Designing a minibinder against a GrpB family protein

How does a small protein hold a surface that is both greasy and charged? The target, a GrpB family protein from Brachybacterium sp. SW0106-09, offers strands with exposed backbone and nonpolar side chains, next to helices bearing tyrosines, leucines and charged residues. A binder must cover the nonpolar parts without stranding polar groups away from water. All structures and effects described here come from computation, and none from experiment.

Target sequence: MPGLAAKPIIDILIVVNDITAEEDYLPQLVEAGYVLRVREPGHRLVRTPQLDVHVHILETGDPRIDEYFLLRDHLRRDETDRDLYARTKYRLSAQDWPDMNAYADAKTEVITQIKERARHSQ

Starting binder, 77 residues: SEEEALKLAEEIMKESGVTLDADVFYKVYLDAKKALVKKTGKKMSFIDFLKKVRKQGGLVAVPISELDSDIFRDIFQ

A model of the two together, with the target as the first chain:
């Protein structure tokens, strides 16, 4: 039998007004069974392996929030860049890379070019 | 009611300054609440869940397509 498909990871972004005010969000997530895995400036990650739910907490104004929506909206509208993004991800993941840095560098270059076009098409 | 919850989700989105579709936002919050209820075993109405999110000033976004998930992970991981 083909193996049971791996449970999809559910990624959730929660944006809060003040990430350092952890008592406004973290106790509720911990009570719900999430475990804090990352605490760094501007970012918290909690997750529960049993549910495969990853909750990313970021602060209002974090540039990554705008970058996500910019890229998503552009790729929904632009078939050429959507195909380029998909082909790049597929092709790079199928190749043997000398290390993870070489893989990341190749992907970053393509994504940066797509983001630049997204900014100009607004 | 479902209408009340959708209206509250729209209010949260506007207060957070995010341009997600309201019905996608509603489904994301519902899926997140279902996951939390399943994990804790504690019942919580969807309205109460949304009120807690609103009190925290939070926006919830969940990638819902394979493309969207790839984008999300490239940006946030």
């Amino acid at each position: 039998m083909p193996g049971l498909a791996a449970k999809p990871i559910i990624d959730i972004l929660i944006v809060v007004n003040d990430i350092t005010a952890e008592e406004d969000y973290l106790p509720q997530l911990v009570e719900a069974g999430y475990v804090l895995r990352v605490r760094e400036p501007g970012h918290r990650l909690v997750r529960t392996p049993q549910l495969d739910v990853h909750v990313h907490i970021l602060e209002t104004g974090d540039p990554r929030i705008d970058e996500y929506f910019l890229l998503r909206d552009h790729l929904r509208r632009d078939e050429t860049d959507r195909d380029l993004y998909a082909r790049t991800k597929y092709r790079l993941s199928a190749q043997d890379w000398p290390d993870m840095n070489a893989y990341a560098d190749a992907k970053t270059e393509v994504i940066t070019q797509i983001k630049e076009r997204a900014r100009h098409s607004q | 009611s479902e209408e009340e919850a959708l209206k509250l989700a729209e209010e949260i989105m506007k207060e957070s300054g995010v341009t997600l579709d309201a019905d996608v936002f509603y489904k994301v919050y519902l899926d997140a609440k279902k996951a939390l209820v399943k994990k804790t075993g504690k019942k919580m109405s969807f309205i109460d869940f949304l009120k807690k999110v609103r009190k925290q000033g939070g926006l919830v976004a969940v990638p819902i397509s394979e493309l969207d998930s790839d984008i999300f992970r490239d940006i946030f991981q």

Each trial makes one mutation in the template, the best design so far, and is compared with it.

Trial 1 makes I71→R. The binder's helical I71 lies against target Y68, L71, R72, L75 and Y85, and its backbone hydrogen bonds to Y85. Does this variant outperform the template at binding?

Prediction: No, it underperforms. No reliable pose emerges. A long, positive side chain probably fits poorly in a largely nonpolar pocket already bordered by arginine.

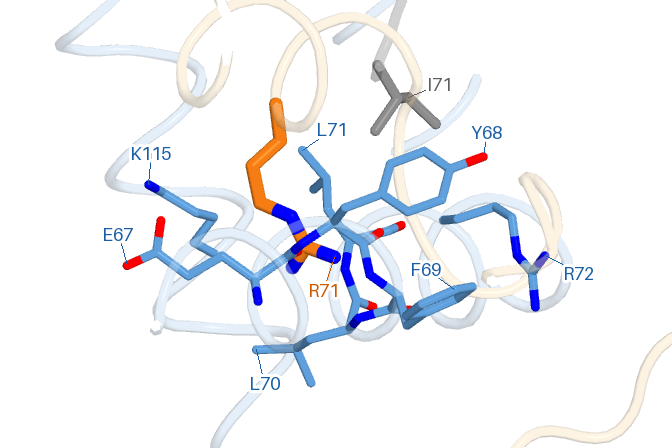
I71→R overlaid on the earlier pose near target Y68, L71 and R72, with the old side chain gray, the new one orange and target residues blue. Each close-up shows one of several predicted models, with close polar atoms joined by dashes; some don't hold up in repeat predictions, and the text doesn't count them.

Trial 2 makes V62→G in a binder loop, where valine rests on the target's strand residue I12. Is complex formation favoured or disfavoured?

Prediction: Disfavoured. The binder cannot be placed with confidence. Glycine removes the nonpolar side chain and probably loosens a segment that runs along the target strand.

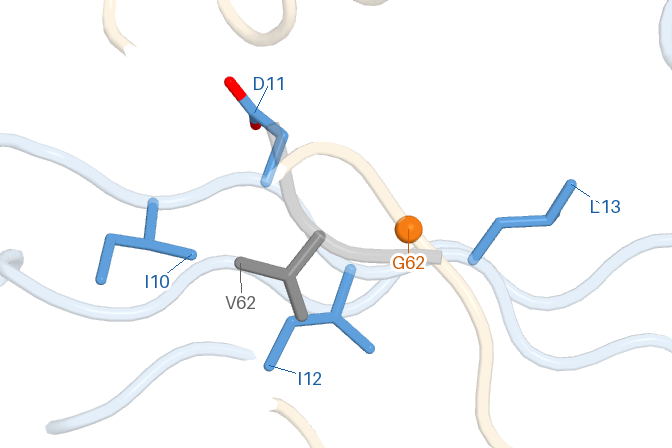
V62→G beside target I10, D11, I12 and L13.

Trial 3 makes V18→M at a binder loop position touching target F69. Is this expected to enhance or reduce affinity?

Prediction: Expected to do neither. Methionine finds no stable partner. As the pose shifts, binder F46 gains target I12 and Y34 and binder F49 gains I14, while binder L20 leaves F69 and Q56 leaves D24. These changes may roughly cancel, and the template stays.

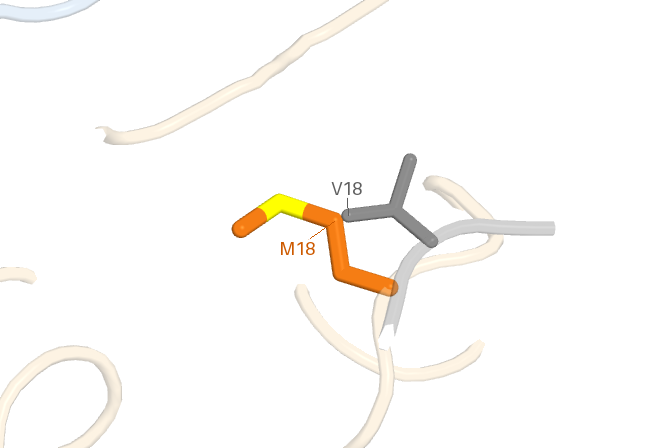
V18→M with the old binder overlaid on the new pose and no target residue near enough to draw.

Trial 4 makes L59→P. This binder loop leucine touches target V15 and shares a backbone hydrogen bond with it. Does the variant bind better than the template?

Prediction: Yes, it does, and it becomes the template. The backbone bond survives, though the packing on V15 goes and, in a shifted pose, binder Q56 loses its bond to target D24 and its contact with Y25. The contacts do not explain the gain; proline's ring may hold the loop in a useful shape.

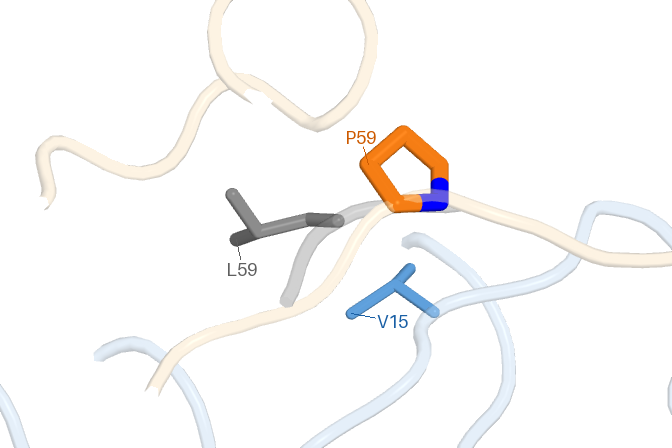
L59→P beside target V15.

Trial 5 makes K39→R at a binder loop position with no lasting target contact in this template. Does the mutation favour or disfavour the complex?

Prediction: Neither; formation is essentially unaffected. The pose moves, but arginine also lacks a steady partner. Exchanging one unengaged positive side chain for another seems to matter little, and lysine stays.

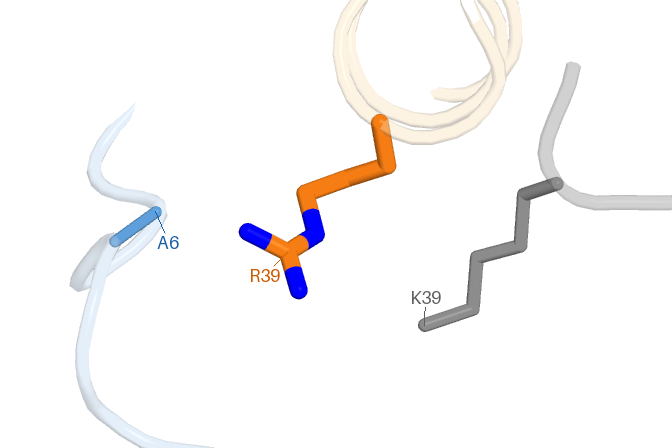
K39→R near target A6, with the old binder overlaid on the new pose.

Trial 6 makes V28→I, where the binder's loop valine only grazes target I12. Should affinity rise or fall?

Prediction: Neither is expected. Isoleucine reaches target I10 and I12 in a shifted pose, yet the added contact brings no clear benefit. The mutation is not carried forward.

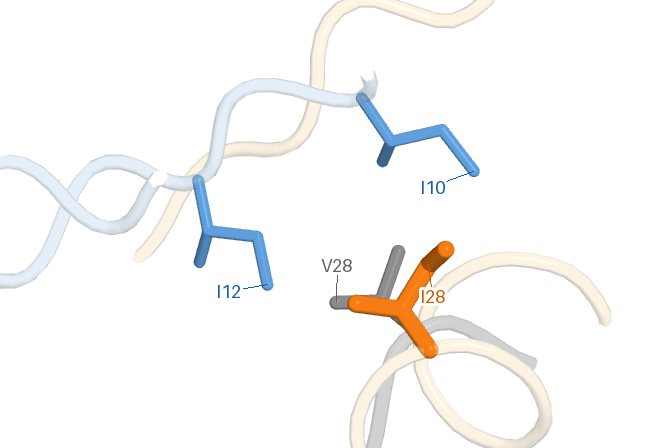
V28→I beside target I10 and I12.

Trial 7 makes I75→A in the binder's helix, where isoleucine sits against target R64, E67 and Y68. Does the variant outdo the template at binding?

Prediction: No, it falls far short, with no dependable pose. Alanine is probably too small to cover the tyrosine ring and the nonpolar stems of its charged neighbours.

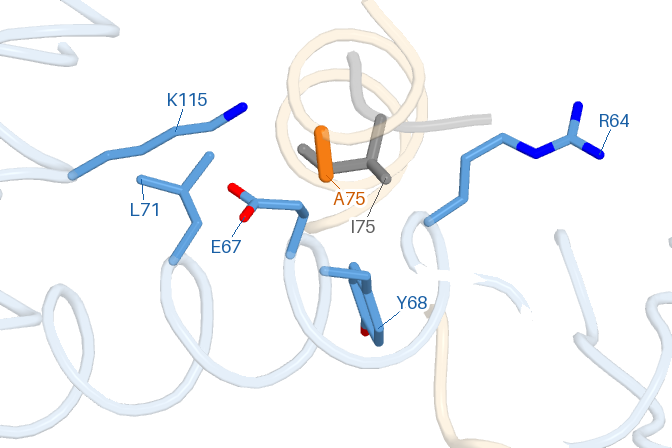
I75→A among target R64, E67 and Y68.

Trial 8 makes L67→E. The binder's helical L67 contacts target L75, R82 and Y85. Is association favoured or disfavoured?

Prediction: Strongly favoured, and this variant, which retains P59, becomes the template. Glutamate itself only brushes R82. The pose shifts, bringing binder V18 and L20 onto target I14 and letting binder T19 hydrogen bond to target N17. A negative charge may suit the arginine-rich surroundings, but no salt bridge from E67 appears, so much of the gain may come from the new seating.

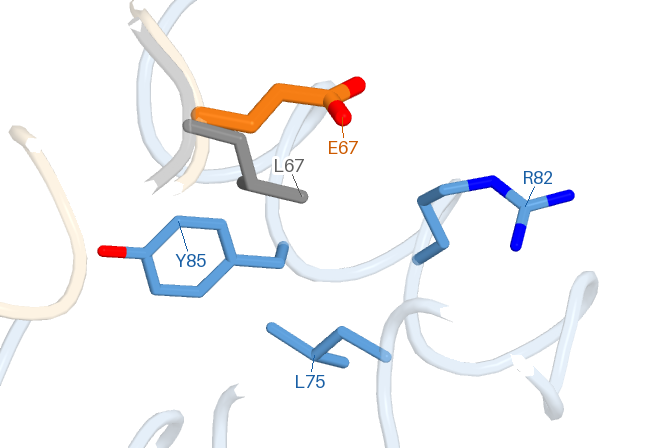
L67→E near target L75, R82 and Y85.

Trial 9 makes V18→T. In the present template, binder V18 lies on the target's strand residues I14 and V15. Is this likely to strengthen or weaken binding?

Prediction: Expected to weaken it greatly. Threonine makes only glancing contact with target F69; binder D21 loses its hydrogen bond to Q28, and binder Y29 comes off I12 and I14. Although similar to valine in shape, threonine brings a hydroxyl that probably suits this nonpolar patch poorly. Methionine was tolerated in an earlier template, where the position faced F69.

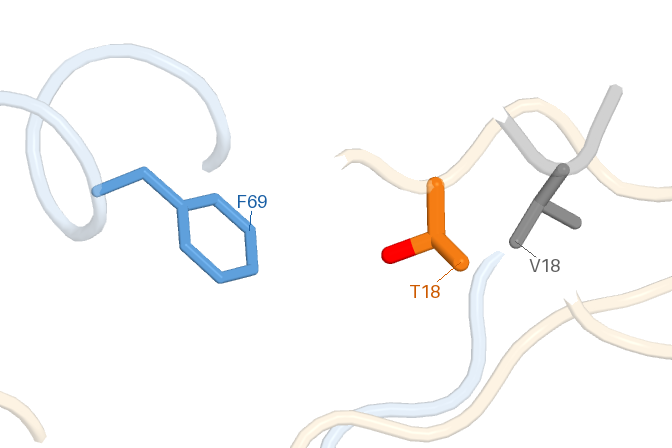
V18→T near target F69, with the old binder overlaid on the new pose.

Trial 10 makes R73→V. The binder's helical R73 forms a salt bridge with target D11 and a hydrogen bond to the backbone of I9. Does the variant surpass the template as a binder?

Prediction: No, it does far worse. Valine scarcely reaches D11. In the altered pose binder E67 meets target R82, but binder V18 and T19 lose their hold on I14, V15 and N17. Valine offers neither charge nor a side-chain donor, which likely removes an anchor.

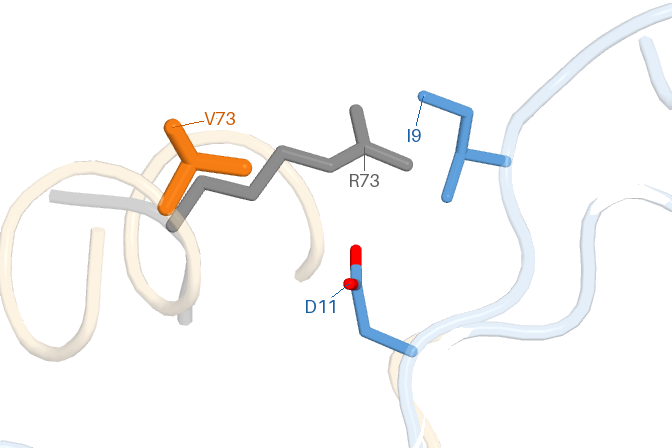
R73→V beside target I9 and D11.

Trial 11 makes A61→T. This binder loop alanine pairs its backbone with target L13 and nestles against L13 and F69. Is complex formation helped or hindered?

Prediction: Severely hindered. The modelling settles on no trustworthy arrangement. Where backbones approach this closely, a branched, polar side chain may crowd its nonpolar neighbours and disturb the pairing.

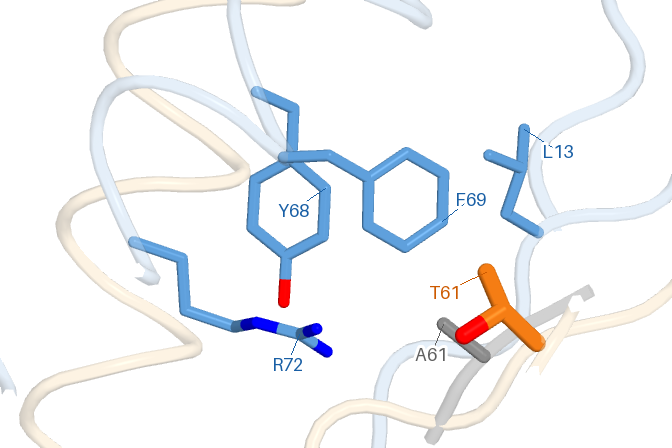
A61→T near target L13, Y68 and F69.

Trial 12 makes I71→K. Binder I71 still occupies the pocket of target Y68, L71, R72, L75 and Y85, with its backbone bonded to Y85. Is the mutation affinity-enhancing or affinity-reducing?

Prediction: Expected to be sharply reducing, and the placement becomes uncertain. Lysine and arginine both fare poorly here, suggesting that the pocket prefers a compact hydrocarbon to a buried positive charge.

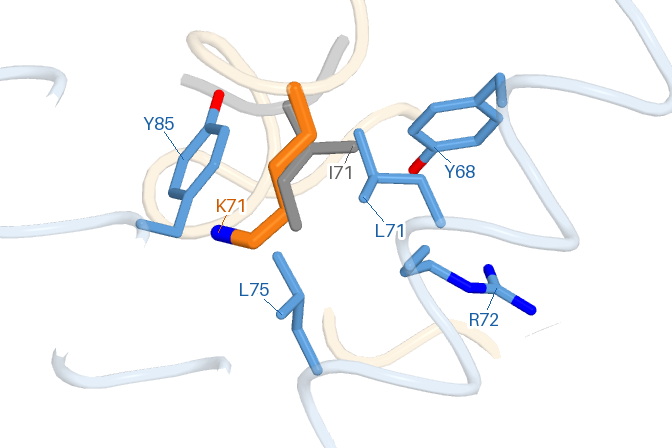
I71→K among target Y68, L71, R72, L75 and Y85.

Trial 13 makes L36→K at a binder loop position now resting on target I10. Does this variant outperform the template?

Prediction: No, it underperforms by a wide margin, without a credible pose. Lysine is probably a poor cover for the target's isoleucine, though a disturbance of the binder's own fold could also contribute.

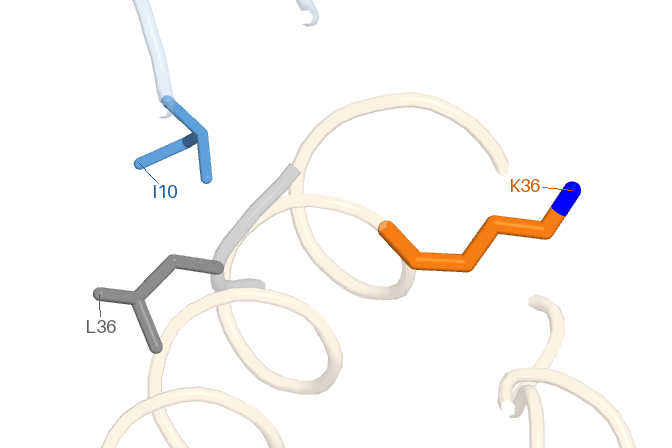
L36→K overlaid on the earlier pose beside target I10.

Trial 14 makes P59→R. The binder's loop proline now sits against target V15. Is the complex favoured or disfavoured?

Prediction: Strongly disfavoured. Arginine touches target V16 and hydrogen bonds to the backbone of D24, but the pose moves and binder V18 and T19 part from I14, V15 and N17. The local gains apparently cannot repay that loss.

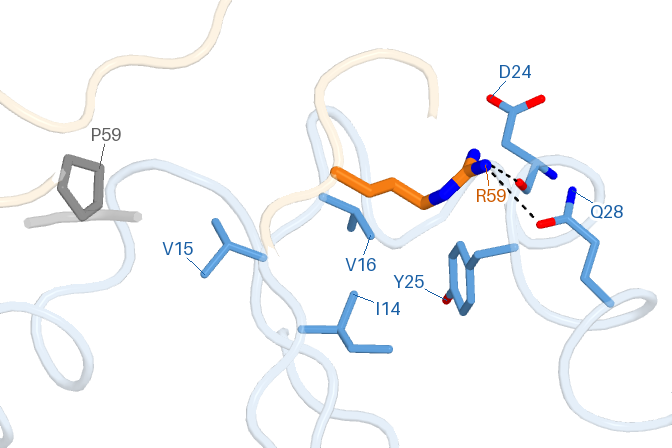
P59→R near target V15, V16 and D24, with the old binder overlaid on the new pose.

Trial 15 makes A32→V, where the binder's loop alanine meets target I10 and I12. Is affinity expected to go up or down?

Prediction: Expected to go down steeply. No convincing complex is found. Both side chains are nonpolar, so the likely difficulty is room for valine's extra bulk against the strand.

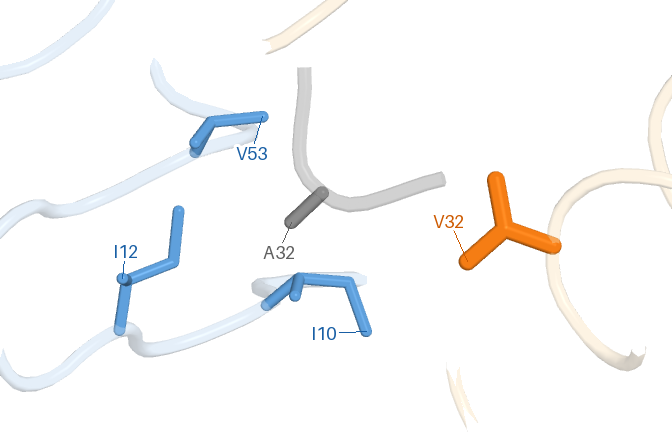
A32→V overlaid on the earlier pose near target I10, I12 and V53.

Trial 16 makes P59→W, replacing the binder proline that contacts target V15. Does the variant bind more strongly than the template?

Prediction: No, much more weakly. Tryptophan spreads across target L13, V15, I65 and F69 and forms a backbone hydrogen bond with V15. As with arginine, however, the binder shifts and its V18 and T19 lose I14, V15 and N17. The overall fit seems to matter more than extra packing here.

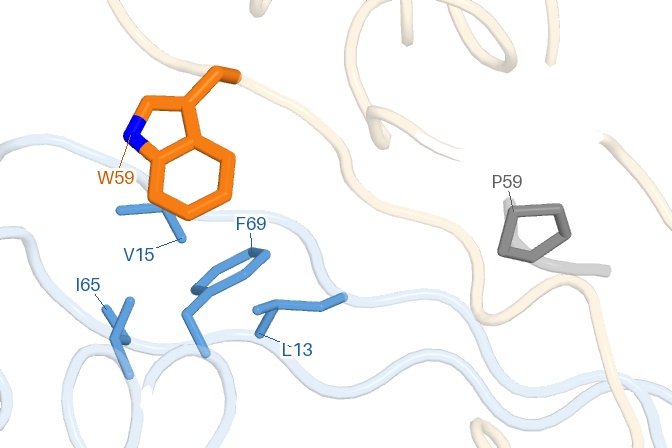
P59→W among target L13, V15, I65 and F69, with the old binder overlaid on the new pose.

Trial 17 makes R73→N, replacing the binder arginine that engages target D11 and the I9 backbone. Does this favour or disfavour association?

Prediction: Heavily disfavoured, with no well-defined pose. Asparagine can donate hydrogen bonds but is short and neutral. Taken with valine, this suggests that the position needs reach and positive charge.

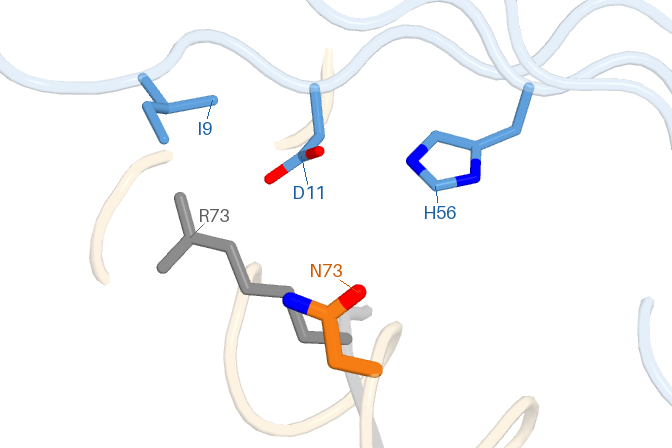
R73→N near target I9, D11 and H56.

Trial 18 makes P59→L, restoring the binder's original residue in place of the proline on target V15. Is this expected to enhance or reduce affinity?

Prediction: Expected to reduce it greatly, and the binder's position is left in doubt. Charged, aromatic and aliphatic replacements all trail proline, consistent with a role for its compact ring in shaping the loop. The benefit of binder E67 also appears to depend on P59.

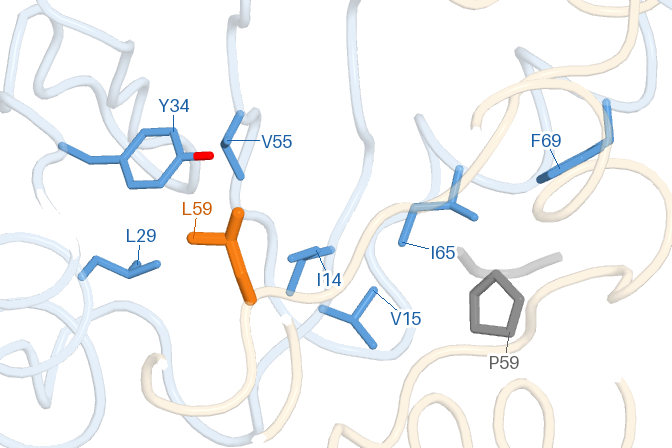
P59→L overlaid on the earlier pose near target I14, V15 and F69.

The best design overall is the template from trial 8, carrying L59→P and L67→E. It has a confidently modelled interface and is predicted to bind far better than the starting design.

Final binder: SEEEALKLAEEIMKESGVTLDADVFYKVYLDAKKALVKKTGKKMSFIDFLKKVRKQGGPVAVPISEEDSDIFRDIFQ

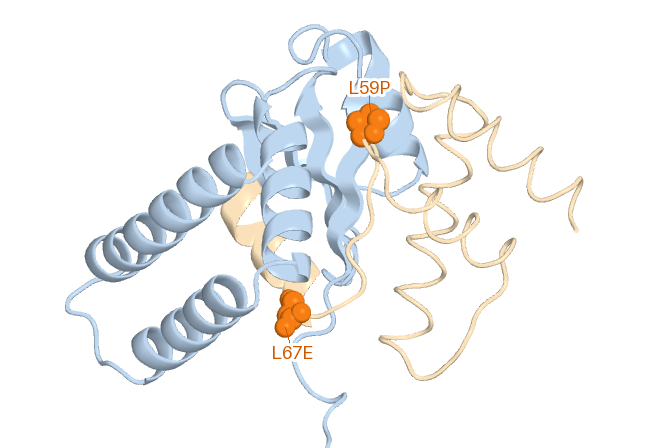
The final complex, with the target pale blue, the binder pale orange and side chains that differ from the start as orange spheres.

What does this target want from a binder? Against its helices, the predictions favour substantial nonpolar side chains: binder I71 in the pocket around target Y68 and Y85, and binder I75 across R64, E67 and Y68. Beside them they favour a long positive side chain, binder R73, reaching target D11. Binder F72 and F76 also cover target L13 and Y68, and binder D74 pairs with target K107, though these positions were not varied.

Along the target's strands, the predictions favour backbone pairing and closely fitted nonpolar residues: valine at binder positions 18 and 62, leucine at 36, and small alanines at 32 and 61. Proline at 59 together with glutamate at 67 gives the preferred seating, with binder residues 18 to 20 against target I14, V15 and N17.

The predictions argue against positive charge at binder positions 36 and 71, a hydroxyl at 18, added bulk at 32 and 61, trimming 62 or 75, and replacing P59 or R73. Extra contact at one position seems worth little if it unseats the rest of the interface.